# Antibody replacements against a Linum HMA domain-containing protein

The target is an HMA domain-containing protein from Linum: MTLQKRIVFKLHFNCEKSQSKALQIAAGTEGVNFVGLEGECKEYLVVVGDRVNPEKLTINLRKKLKMVELLSVDTEDSD

The starting antibody Fv, numbered sequentially along each chain, is: VH: QVQLQQSDAELVKPGASVKISCKASGYTSPSLYIHWAKQKPEQGLEWIGYISLNSGSTKYNEKFKGKATLTADKSSSTAYMQLNSLTSEDSAVYFCKRLHPIHWGQGTTLTVSS VL: DIQMTQSPASLSVSVGETVTITCRASENIIRLLAWYQQKQGKSPQLLVYAASNLEDGVPSRFSGSGSGTQYSLKINSLQSEDFGSYYCQHFLTGSATFGGGTRLEIK

Modelled complex:
Amino acid sequence: MTLQKRIVFKLHFNCEKSQSKALQIAAGTEGVNFVGLEGECKEYLVVVGDRVNPEKLTINLRKKLKMVELLSVDTEDSD
Amino acid sequence: QVQLQQSDAELVKPGASVKISCKASGYTSPSLYIHWAKQKPEQGLEWIGYISLNSGSTKYNEKFKGKATLTADKSSSTAYMQLNSLTSEDSAVYFCKRLHPIHWGQGTTLTVSS
Amino acid sequence: DIQMTQSPASLSVSVGETVTITCRASENIIRLLAWYQQKQGKSPQLLVYAASNLEDGVPSRFSGSGSGTQYSLKINSLQSEDFGSYYCQHFLTGSATFGGGTRLEIK
């Protein structure tokens, strides 16, 4: 069993280009095992990984995207 | 739109166990997390823990380890909380809540009476 | 676990006044904080998320602020429907504990 972090962001500027860019940045981050979009408008970026720094990822997302907010960080066991 | 429907109020005797349900409807996300909270009459909210509906992964507030057990049925999008060895201190309203977006269930009142 | 200290525990105020409620976290919660309003007998309702984002439909007289370990909810020009209880909750490291609450009562 491996402990992983689940990190959730809200994408305030929510279009297909922003969604795609958010997924690219998150998927390219060291330690990330899963990325996805959730919510009725796909406004929530979900990132799961081990040893992922939530504050650093927030900074990197904000370099390329407008109005990204870190909403939660949780710890969970990997399957 | 996601809605959370909790099971009906319970009246139980000390020493018994009870299982409270929280059914998510309108759900479209495979990684929904359900949080649980306790509120005694005229008192504040206490966080109990959460469960992932997809994986069954849990986390508990240390105060509630041994008292509460969280489970889920992925196929019915339902989370459950079992409370064991009930005493009058367990009499409260219990809420479930999801995140992203934050949405609360209606609450389930538990009365433990001798 | 991260402890949330909310103050004041209660306030007795008049309609039209300005109220500030604070939450202090035992460690930096990096703005992972929500504020709720709860009317007697009802479920809590979200007011503010991520420290300063006002939920859709919440009156603009409500505002959230703060960073690090200290956060505030401000209510300008209090209305009669604003009486009730208020809670903060953090969302860091999976332990999502609440502040102790603030009961806002009519003077």
């Amino acid at each position: 069993m491996t402990l992983q972090k689940r990190i959730v962001f809200k994408l305030h500027f929510n279009c297909e280009k922003s969604q795609s860019k958010a997924l690219q940045i998150a998927a390219g981050t060291e330690g990330v095992n899963f990325v996805g979009l959730e919510g009725e408008c796909k406004e929530y970026l979900v990132v799961v990984g081990d040893r992922v720094n939530p504050e650093k990822l927030t900074i990197n997302l904000r370099k390329k995207l407008k109005m990204v907010e870190l909403l939660s960080v949780d710890t969970e066991d990997s399957d | 739109q996601v809605q959370l429907q909790q099971s009906d109020a319970e009246l139980v005797k000390p020493g018994a166990s009870v299982k409270i349900s929280c059914k998510a409807s309108g759900y479209t996300s495979p990684s929904l997390y359900i949080h649980w909270a306790k509120q005694k009459p005229e008192q504040g909210l206490e966080w109990i823990g959460y469960i992932s509906l997809n994986s069954g992964s849990t986390k508990y507030n240390e105060k509630f380890k041994g008292k509460a057990t969280l489970t889920a049925d992925k196929s019915s999008s339902t989370a459950y909380m079992q409370l064991n060895s009930l005493t009058s201190e367990d009499s409260a309203v219990y809420f479930c809540k999801r995140l992203h977006p934050i949405h609360w269930g209606q609450g389930t009142t538990l009365t433990v009476s001798s | 676990d991260i402890q949330m200290t909310q103050s004041p525990a209660s306030l007795s105020v008049s309609v039209g006044e300005t109220v500030t409620i604070t939450c202090r976290a035992s460690e930096n919660i990096i703005r992972l904080l929500a504020w709720y309003q709860q009317k007697q007998g009802k479920s809590p309702q979200l007011l503010v998320y991520a420290a300063s984002n006002l939920e859709d439909g919440v009156p603009s007289r409500f505002s959230g602020s703060g960073s690090g370990t200290q956060y505030s909810l401000k209510i300008n020009s209090l209305q009669s429907e604003d009486f009730g209880s208020y809670y903060c909750q953090h969302f860091l490291t999976g332990s999502a504990t609440f502040g102790g609450g603030t009961r806002l009562e009519i003077k």

All structures and binding effects here are computed predictions, not measurements.

## Heavy-chain S31N with light-chain I30V, L32N and L92A

Do these replacements change predicted binding? Yes, they weaken it greatly relative to the starting design, which remains the template, the best design so far.

In the template, heavy-chain S31 hydrogen-bonds to target R6 and E38. Light-chain I30 touches target E55, L32 lies across target L70 through V73, and L92 meets target V73. The mutant has no reliable pose. Lost hydrophobic surface may contribute, but no single replacement can be blamed.

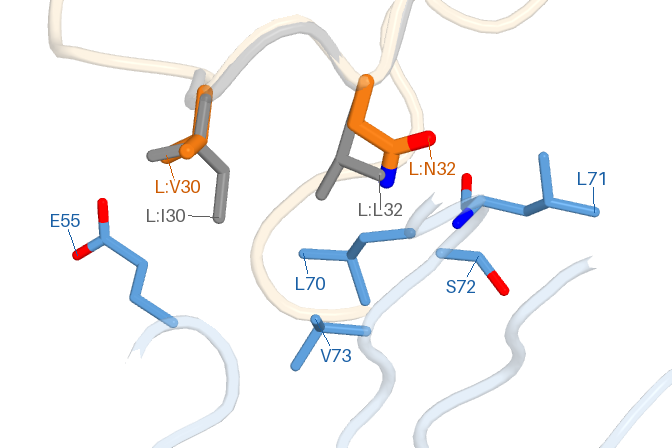
Light-chain L32N and I30V, overlaid on the template's pose near target E55 and L70 through V73, with old side chains gray, new ones orange and target residues blue. Dashes in these pictures mark polar contacts in a single prediction; only those that persist from model to model count as bonds in the text.

## Heavy-chain L99F

Does predicted binding rise after L99F? No, it falls sharply, and the template stays.

L99, in CDR-H3, has no stable target contact, yet the larger phenylalanine leaves the complex without a dependable pose. The contacts do not explain why.

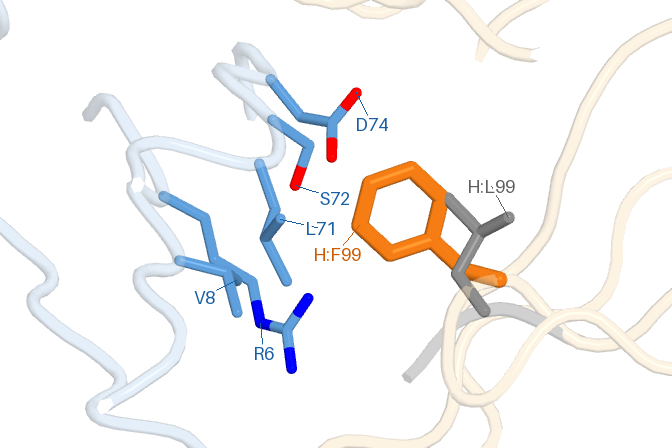
Heavy-chain L99F, overlaid on the template's pose near target V8, L71 and S72.

## Light-chain I30S and G94L

How should this mutant rank against the template in predicted binding? Far below it, so both replacements are dropped.

I30 rests against target E55, and the backbone of G94, in CDR-L3, hydrogen-bonds to target D74. The mutant cannot be placed confidently. Shortening one side chain or adding the other could be responsible.

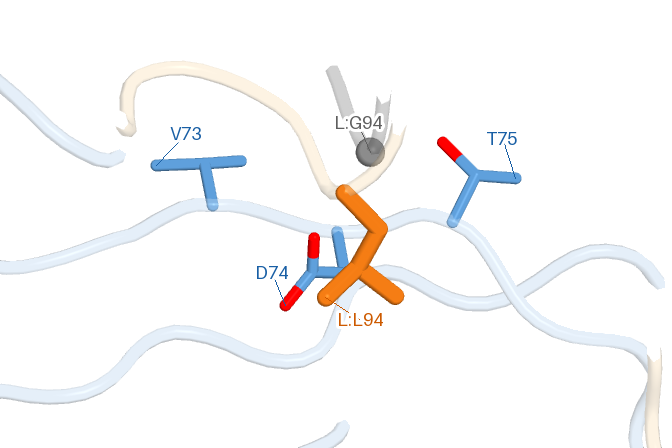
Light-chain G94L, overlaid on the template's pose near target V73, D74 and T75.

## Heavy-chain Y33Q

Does Y33Q affect predicted binding? Not really, it is about neutral, and the template stays.

Y33, in CDR-H1, leans on target R6 and hydrogen-bonds to target E76. Glutamine bonds to target D74 instead, while heavy-chain S29, S31 and Y50 lose hydrogen bonds. The aromatic ring appears dispensable.

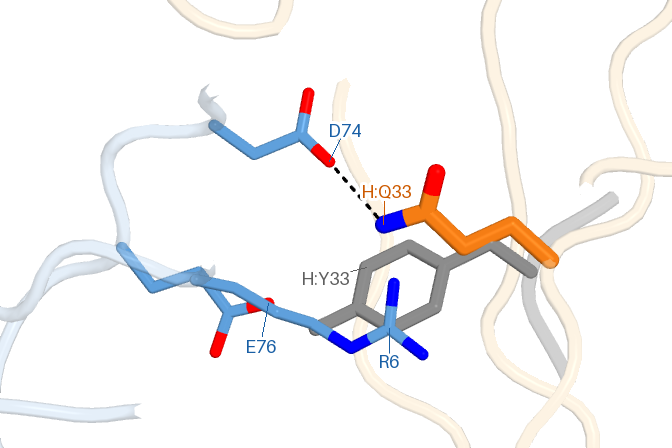
Heavy-chain Y33Q with target R6, D74 and E76.

## Light-chain G94T

Is binding expected to rise after G94T? No, it falls steeply, and glycine stays.

Glycine's backbone bonds to target D74, whereas threonine gives no trustworthy pose. A side chain here may crowd the target or restrict the loop's shape.

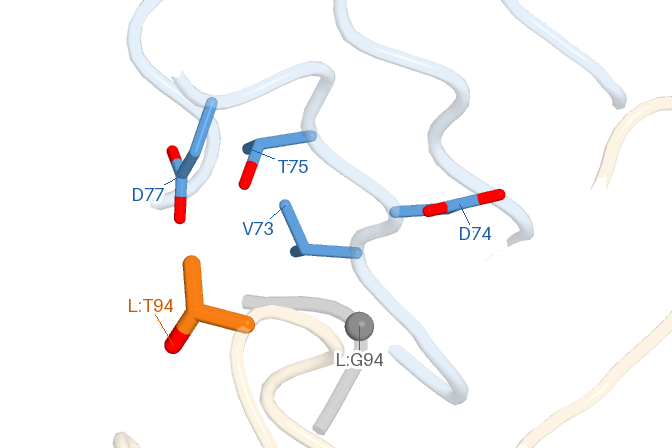
Light-chain G94T near target V73, D74 and T75.

## Heavy-chain Y33R with light-chain N53R

Where does this mutant rank in predicted binding? Far above the template, which it replaces.

Heavy-chain R33 trades tyrosine's hydrogen bond for salt bridges with target D74 and E76, though it sits near the like-charged target R6. In light-chain CDR-L2, N53 only grazes target H12 and E69, whereas R53 hydrogen-bonds to H12 and lies against E69. Heavy-chain Y50 loses its bond to the target T75 backbone. Positive charge plausibly suits both acidic patches, but neither arginine is tested alone.

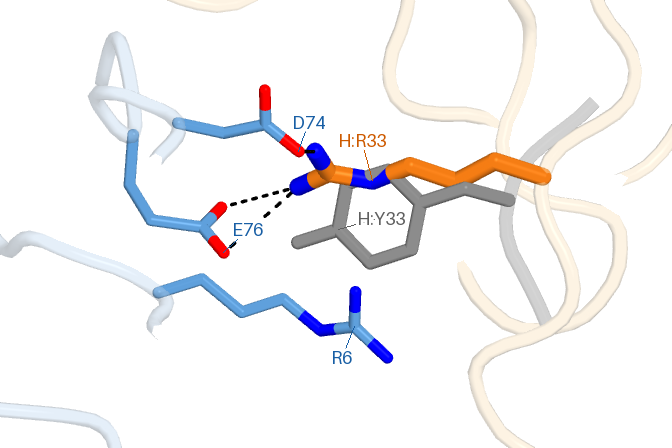
Heavy-chain Y33R with target R6, D74 and E76.

## Heavy-chain Y27R with light-chain L32Y, Y49I and F91L

Do these replacements alter modelled binding? Yes, they weaken it severely, and none is kept.

Heavy-chain Y27 contacts target G39 and E40. Light-chain L32 covers target L70 through V73, Y49 meets target H12 and L71, and F91 rests on target S72 while bonding backbone to backbone with V73. With all these changed, no reliable pose emerges and the cause cannot be isolated.

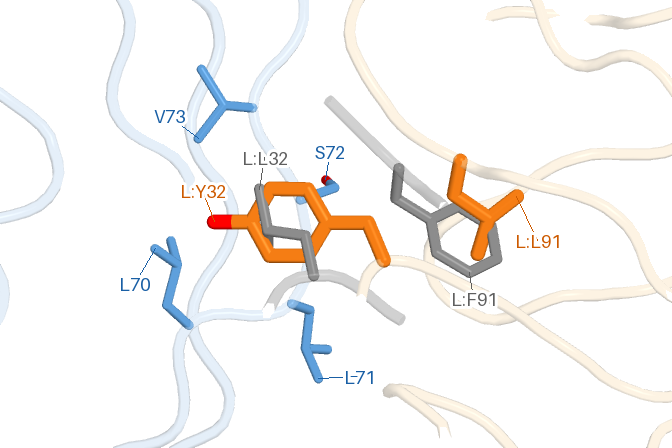
Light-chain L32Y and F91L near target L70 through V73.

## Heavy-chain L99F on the R33/R53 template

Does predicted binding rise with L99F in this setting? No, it falls, and the template stays.

Neither side chain holds a steady target contact. Light-chain I30 loses its packing with target L70, and light-chain R53 with target E69, suggesting an indirect disturbance.

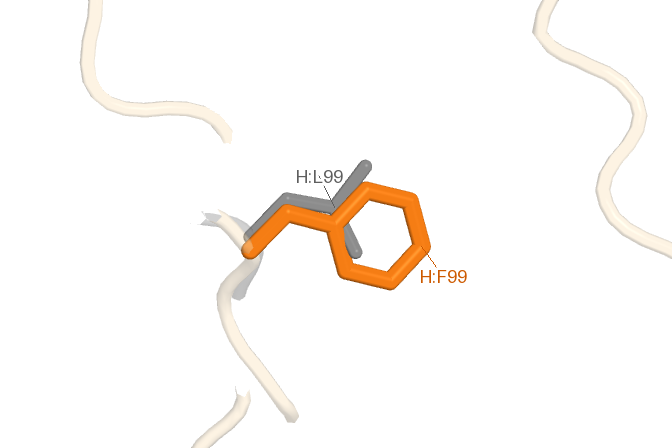
Heavy-chain L99F, with no target residue near enough to draw.

## Light-chain G94Q

How should G94Q rank in predicted binding? Below the template, so it is dropped.

Glutamine merely brushes target D74 and T75, and the backbone hydrogen bond to D74 disappears. Together with the leucine and threonine mutants, this suggests the loop needs glycine's small size or flexibility.

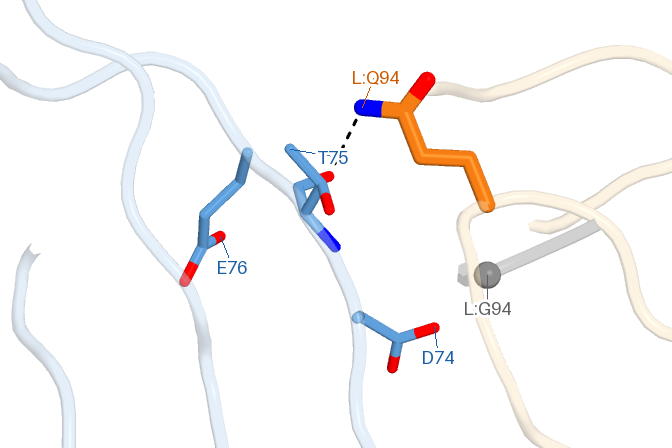
Light-chain G94Q with target D74, T75 and E76.

## Heavy-chain P101Y

Does P101Y make a difference to computed binding? Yes, it weakens it, and proline stays.

P101 lightly touches target Y44, while tyrosine finds no stable partner. Heavy-chain Y27 loses contacts with target G39 and E40, and heavy-chain H100 loses its hydrogen bond to target S72. New bonds, including a salt bridge from heavy-chain R98 to target E38, apparently do not compensate. Proline may help shape CDR-H3.

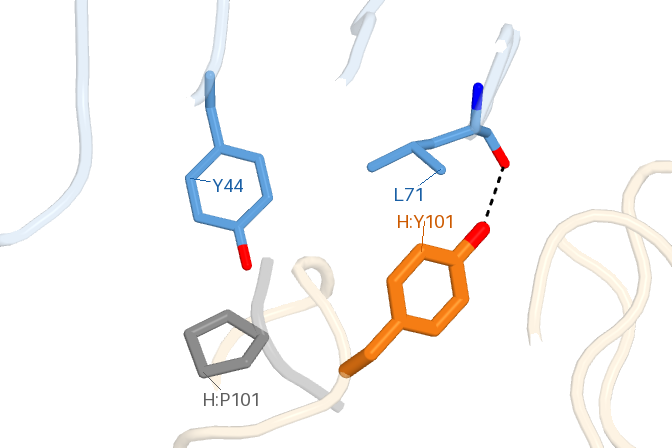
Heavy-chain P101Y with target Y44 and L71.

## Heavy-chain K59V and P101T with light-chain L32G and R53K

Is binding predicted to rise after these replacements? No, it drops sharply, and the template stays.

Heavy-chain K59 and P101 only skim target T75 and Y44, respectively. Light-chain L32 covers target L70 through V73, and R53 engages target H12 and E69. The mutant has no dependable pose. Removing the leucine side chain while changing both glycine and proline content could unsettle the loops, but the effects are inseparable.

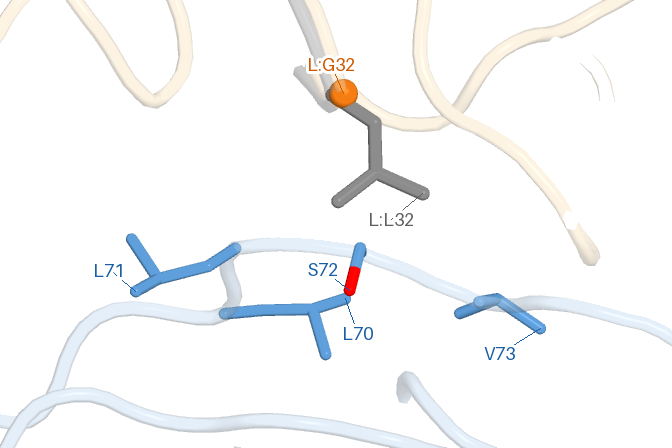
Light-chain L32G, overlaid on the template's pose near target L70 through V73.

## Light-chain L92Y

Where does L92Y rank in predicted binding? Above the template, and it is carried forward.

Like leucine, this CDR-L3 tyrosine packs against target V73. Light-chain T93 now does too, and heavy-chain P101 settles against target Y44. The broader ring may seat the antibody more snugly.

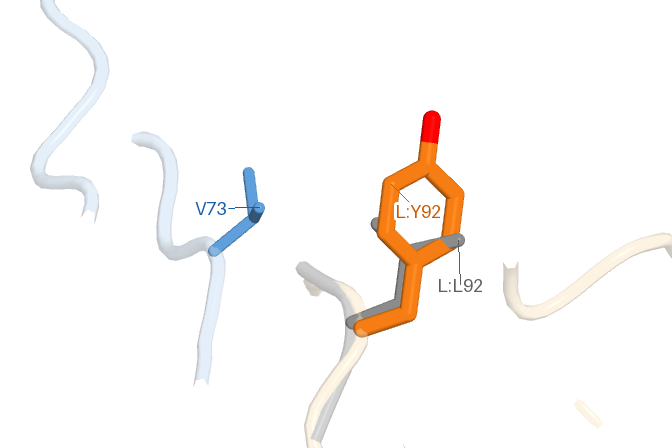
Light-chain L92Y with target V73.

## Heavy-chain Y27T, P30E, R33T and Y50N

Do these replacements affect predicted binding? Yes, they weaken it, and none is kept.

T27 still touches target E40 but loses tyrosine's contacts with target G39. E30 gives up a faint contact with target E38, and N50, like Y50, only grazes target D74. T33 lacks arginine's salt bridge to D74, a plausible but unisolated cost. Heavy-chain S31 gains a backbone bond to target R6.

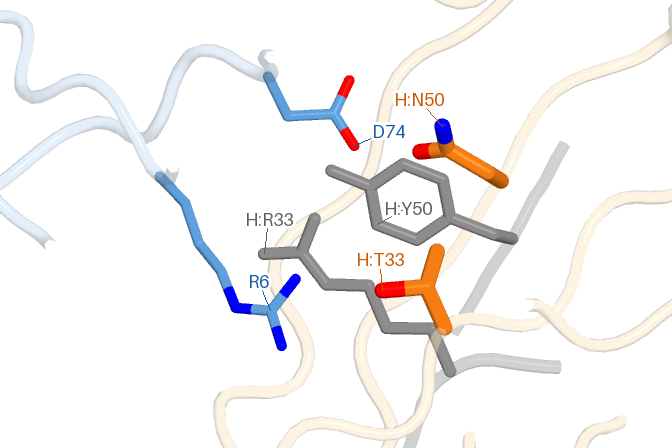
Heavy-chain R33T and Y50N with target R6 and D74.

## Heavy-chain L99F and H100M with light-chain I30L and L32A

Does modelled binding rise after these replacements? Yes, it rises, and this mutant becomes the template.

Heavy-chain F99 now reaches target V8, L71 and S72. Heavy-chain M100 keeps histidine's packing with target V8 and Y44 but not its contacts with L71 and S72. Light-chain L30 adds target P54 to its E55 and L70 contacts, while A32 barely reaches the strand that L32 covered. Heavy-chain S31 gains a backbone bond to target R6, and P101 loosens from target Y44.

Since L99F alone lowers predicted binding, the neighboring replacements may make room for its ring on this largely hydrophobic patch. The gain belongs to the combination.

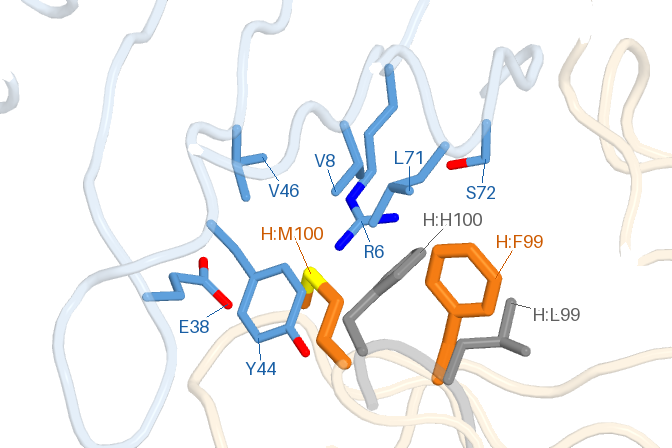
Heavy-chain H100M and L99F with target V8, Y44, L71 and S72.

## Light-chain L30Y, R53K, F91Y and T93K

How should this mutant rank in predicted binding? Far below the template, which stays.

L30 contacts target P54, E55 and L70. R53 lies against target H12 and M67 and forms a salt bridge with E69. F91 and T93 pair through their backbones with target V73. Although R53K preserves charge and F91Y preserves the ring, the mutant has no credible pose, and no one replacement explains it.

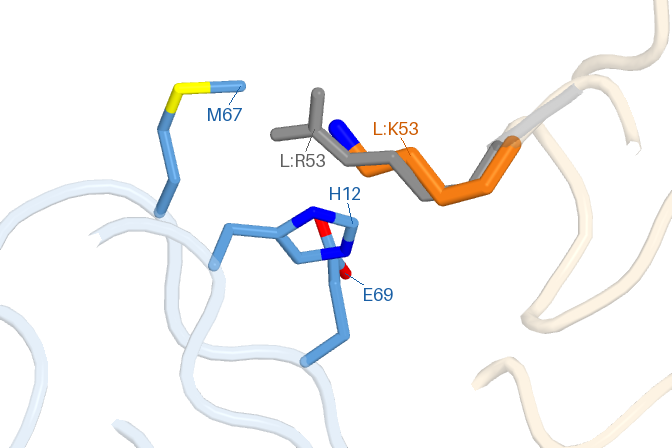
Light-chain R53K, overlaid on the template's pose near target H12, M67 and E69.

## Heavy-chain F99V

Does F99V change computed binding? Not really, it stays about level, and phenylalanine is retained.

Valine loses the contacts with target V8, L71 and S72. Heavy-chain M100 gains packing with target E38, and heavy-chain S31 switches its backbone bond from target R6 to E38. These shifts may compensate, and the ring seems inessential.

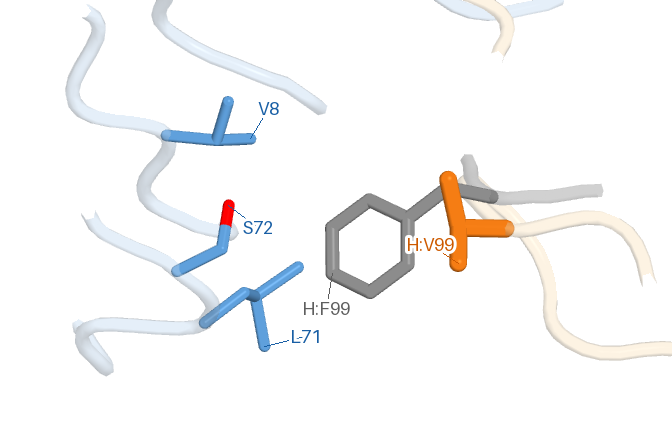
Heavy-chain F99V with target V8, L71 and S72.

## Heavy-chain P30T and Y50N with light-chain Y49F and A50G

Is binding expected to rise after these replacements? No, it falls, and the template stays.

Heavy-chain T30 loosens proline's contact with target E38, N50 loses tyrosine's packing and hydrogen bond with target D74, and R33 loses its D74 salt bridge. Light-chain F49 still rests on target K10 and L71 but loses the K10 hydrogen bond and H12 contact. Light-chain G50 barely reaches target E69, which alanine presses against. These losses probably add up.

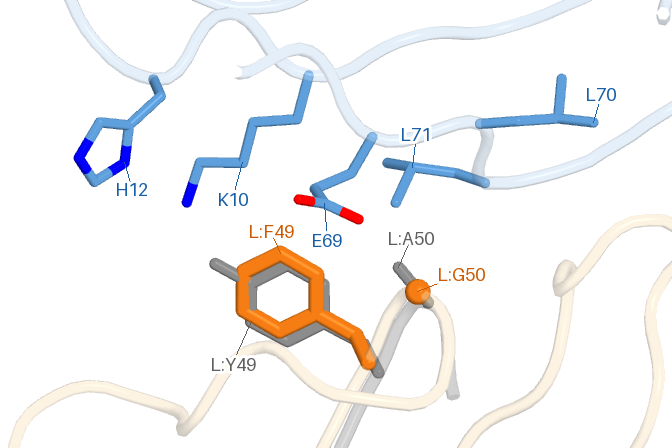
Light-chain Y49F and A50G with target K10, H12 and E69 through L71.

## What this target wants from a binder

The best design carries heavy-chain Y33R, L99F and H100M with light-chain I30L, L32A, N53R and L92Y. It has a confidently modelled interface and is predicted to bind far better than the start: VH: QVQLQQSDAELVKPGASVKISCKASGYTSPSLRIHWAKQKPEQGLEWIGYISLNSGSTKYNEKFKGKATLTADKSSSTAYMQLNSLTSEDSAVYFCKRFMPIHWGQGTTLTVSS VL: DIQMTQSPASLSVSVGETVTITCRASENILRALAWYQQKQGKSPQLLVYAASRLEDGVPSRFSGSGSGTQYSLKINSLQSEDFGSYYCQHFYTGSATFGGGTRLEIK

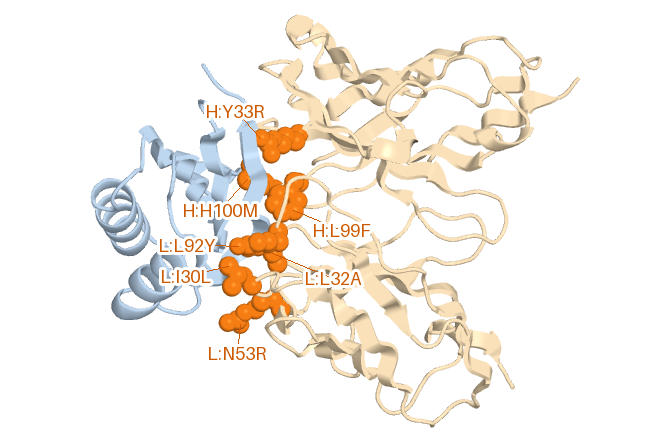
The final complex, with the target pale blue, the antibody pale orange and side chains that differ from the start as orange spheres.

The predictions favor arginines facing acidic patches: heavy-chain R33 at target D74 and E76, and light-chain R53 at target E69. They also favor hydroxyl-bearing partners for polar groups: heavy-chain S29 and S31 around target E38 and R6, heavy-chain Y27 at the target G39 backbone, heavy-chain Y50 at target D74, and light-chain Y49 at target K10.

Hydrophobic packing appears to work as a set, with heavy-chain F99 and M100 over target V8, light-chain L30 at target P54 and L70, and a small light-chain A32. Valine serves about as well at heavy-chain 99. At target V73, the models favor light-chain Y92 flanked by the backbone bonds of F91 and T93.

They argue against replacing light-chain G94, putting tyrosine at heavy-chain 101, introducing heavy-chain L99F alone, or removing several established contacts at once.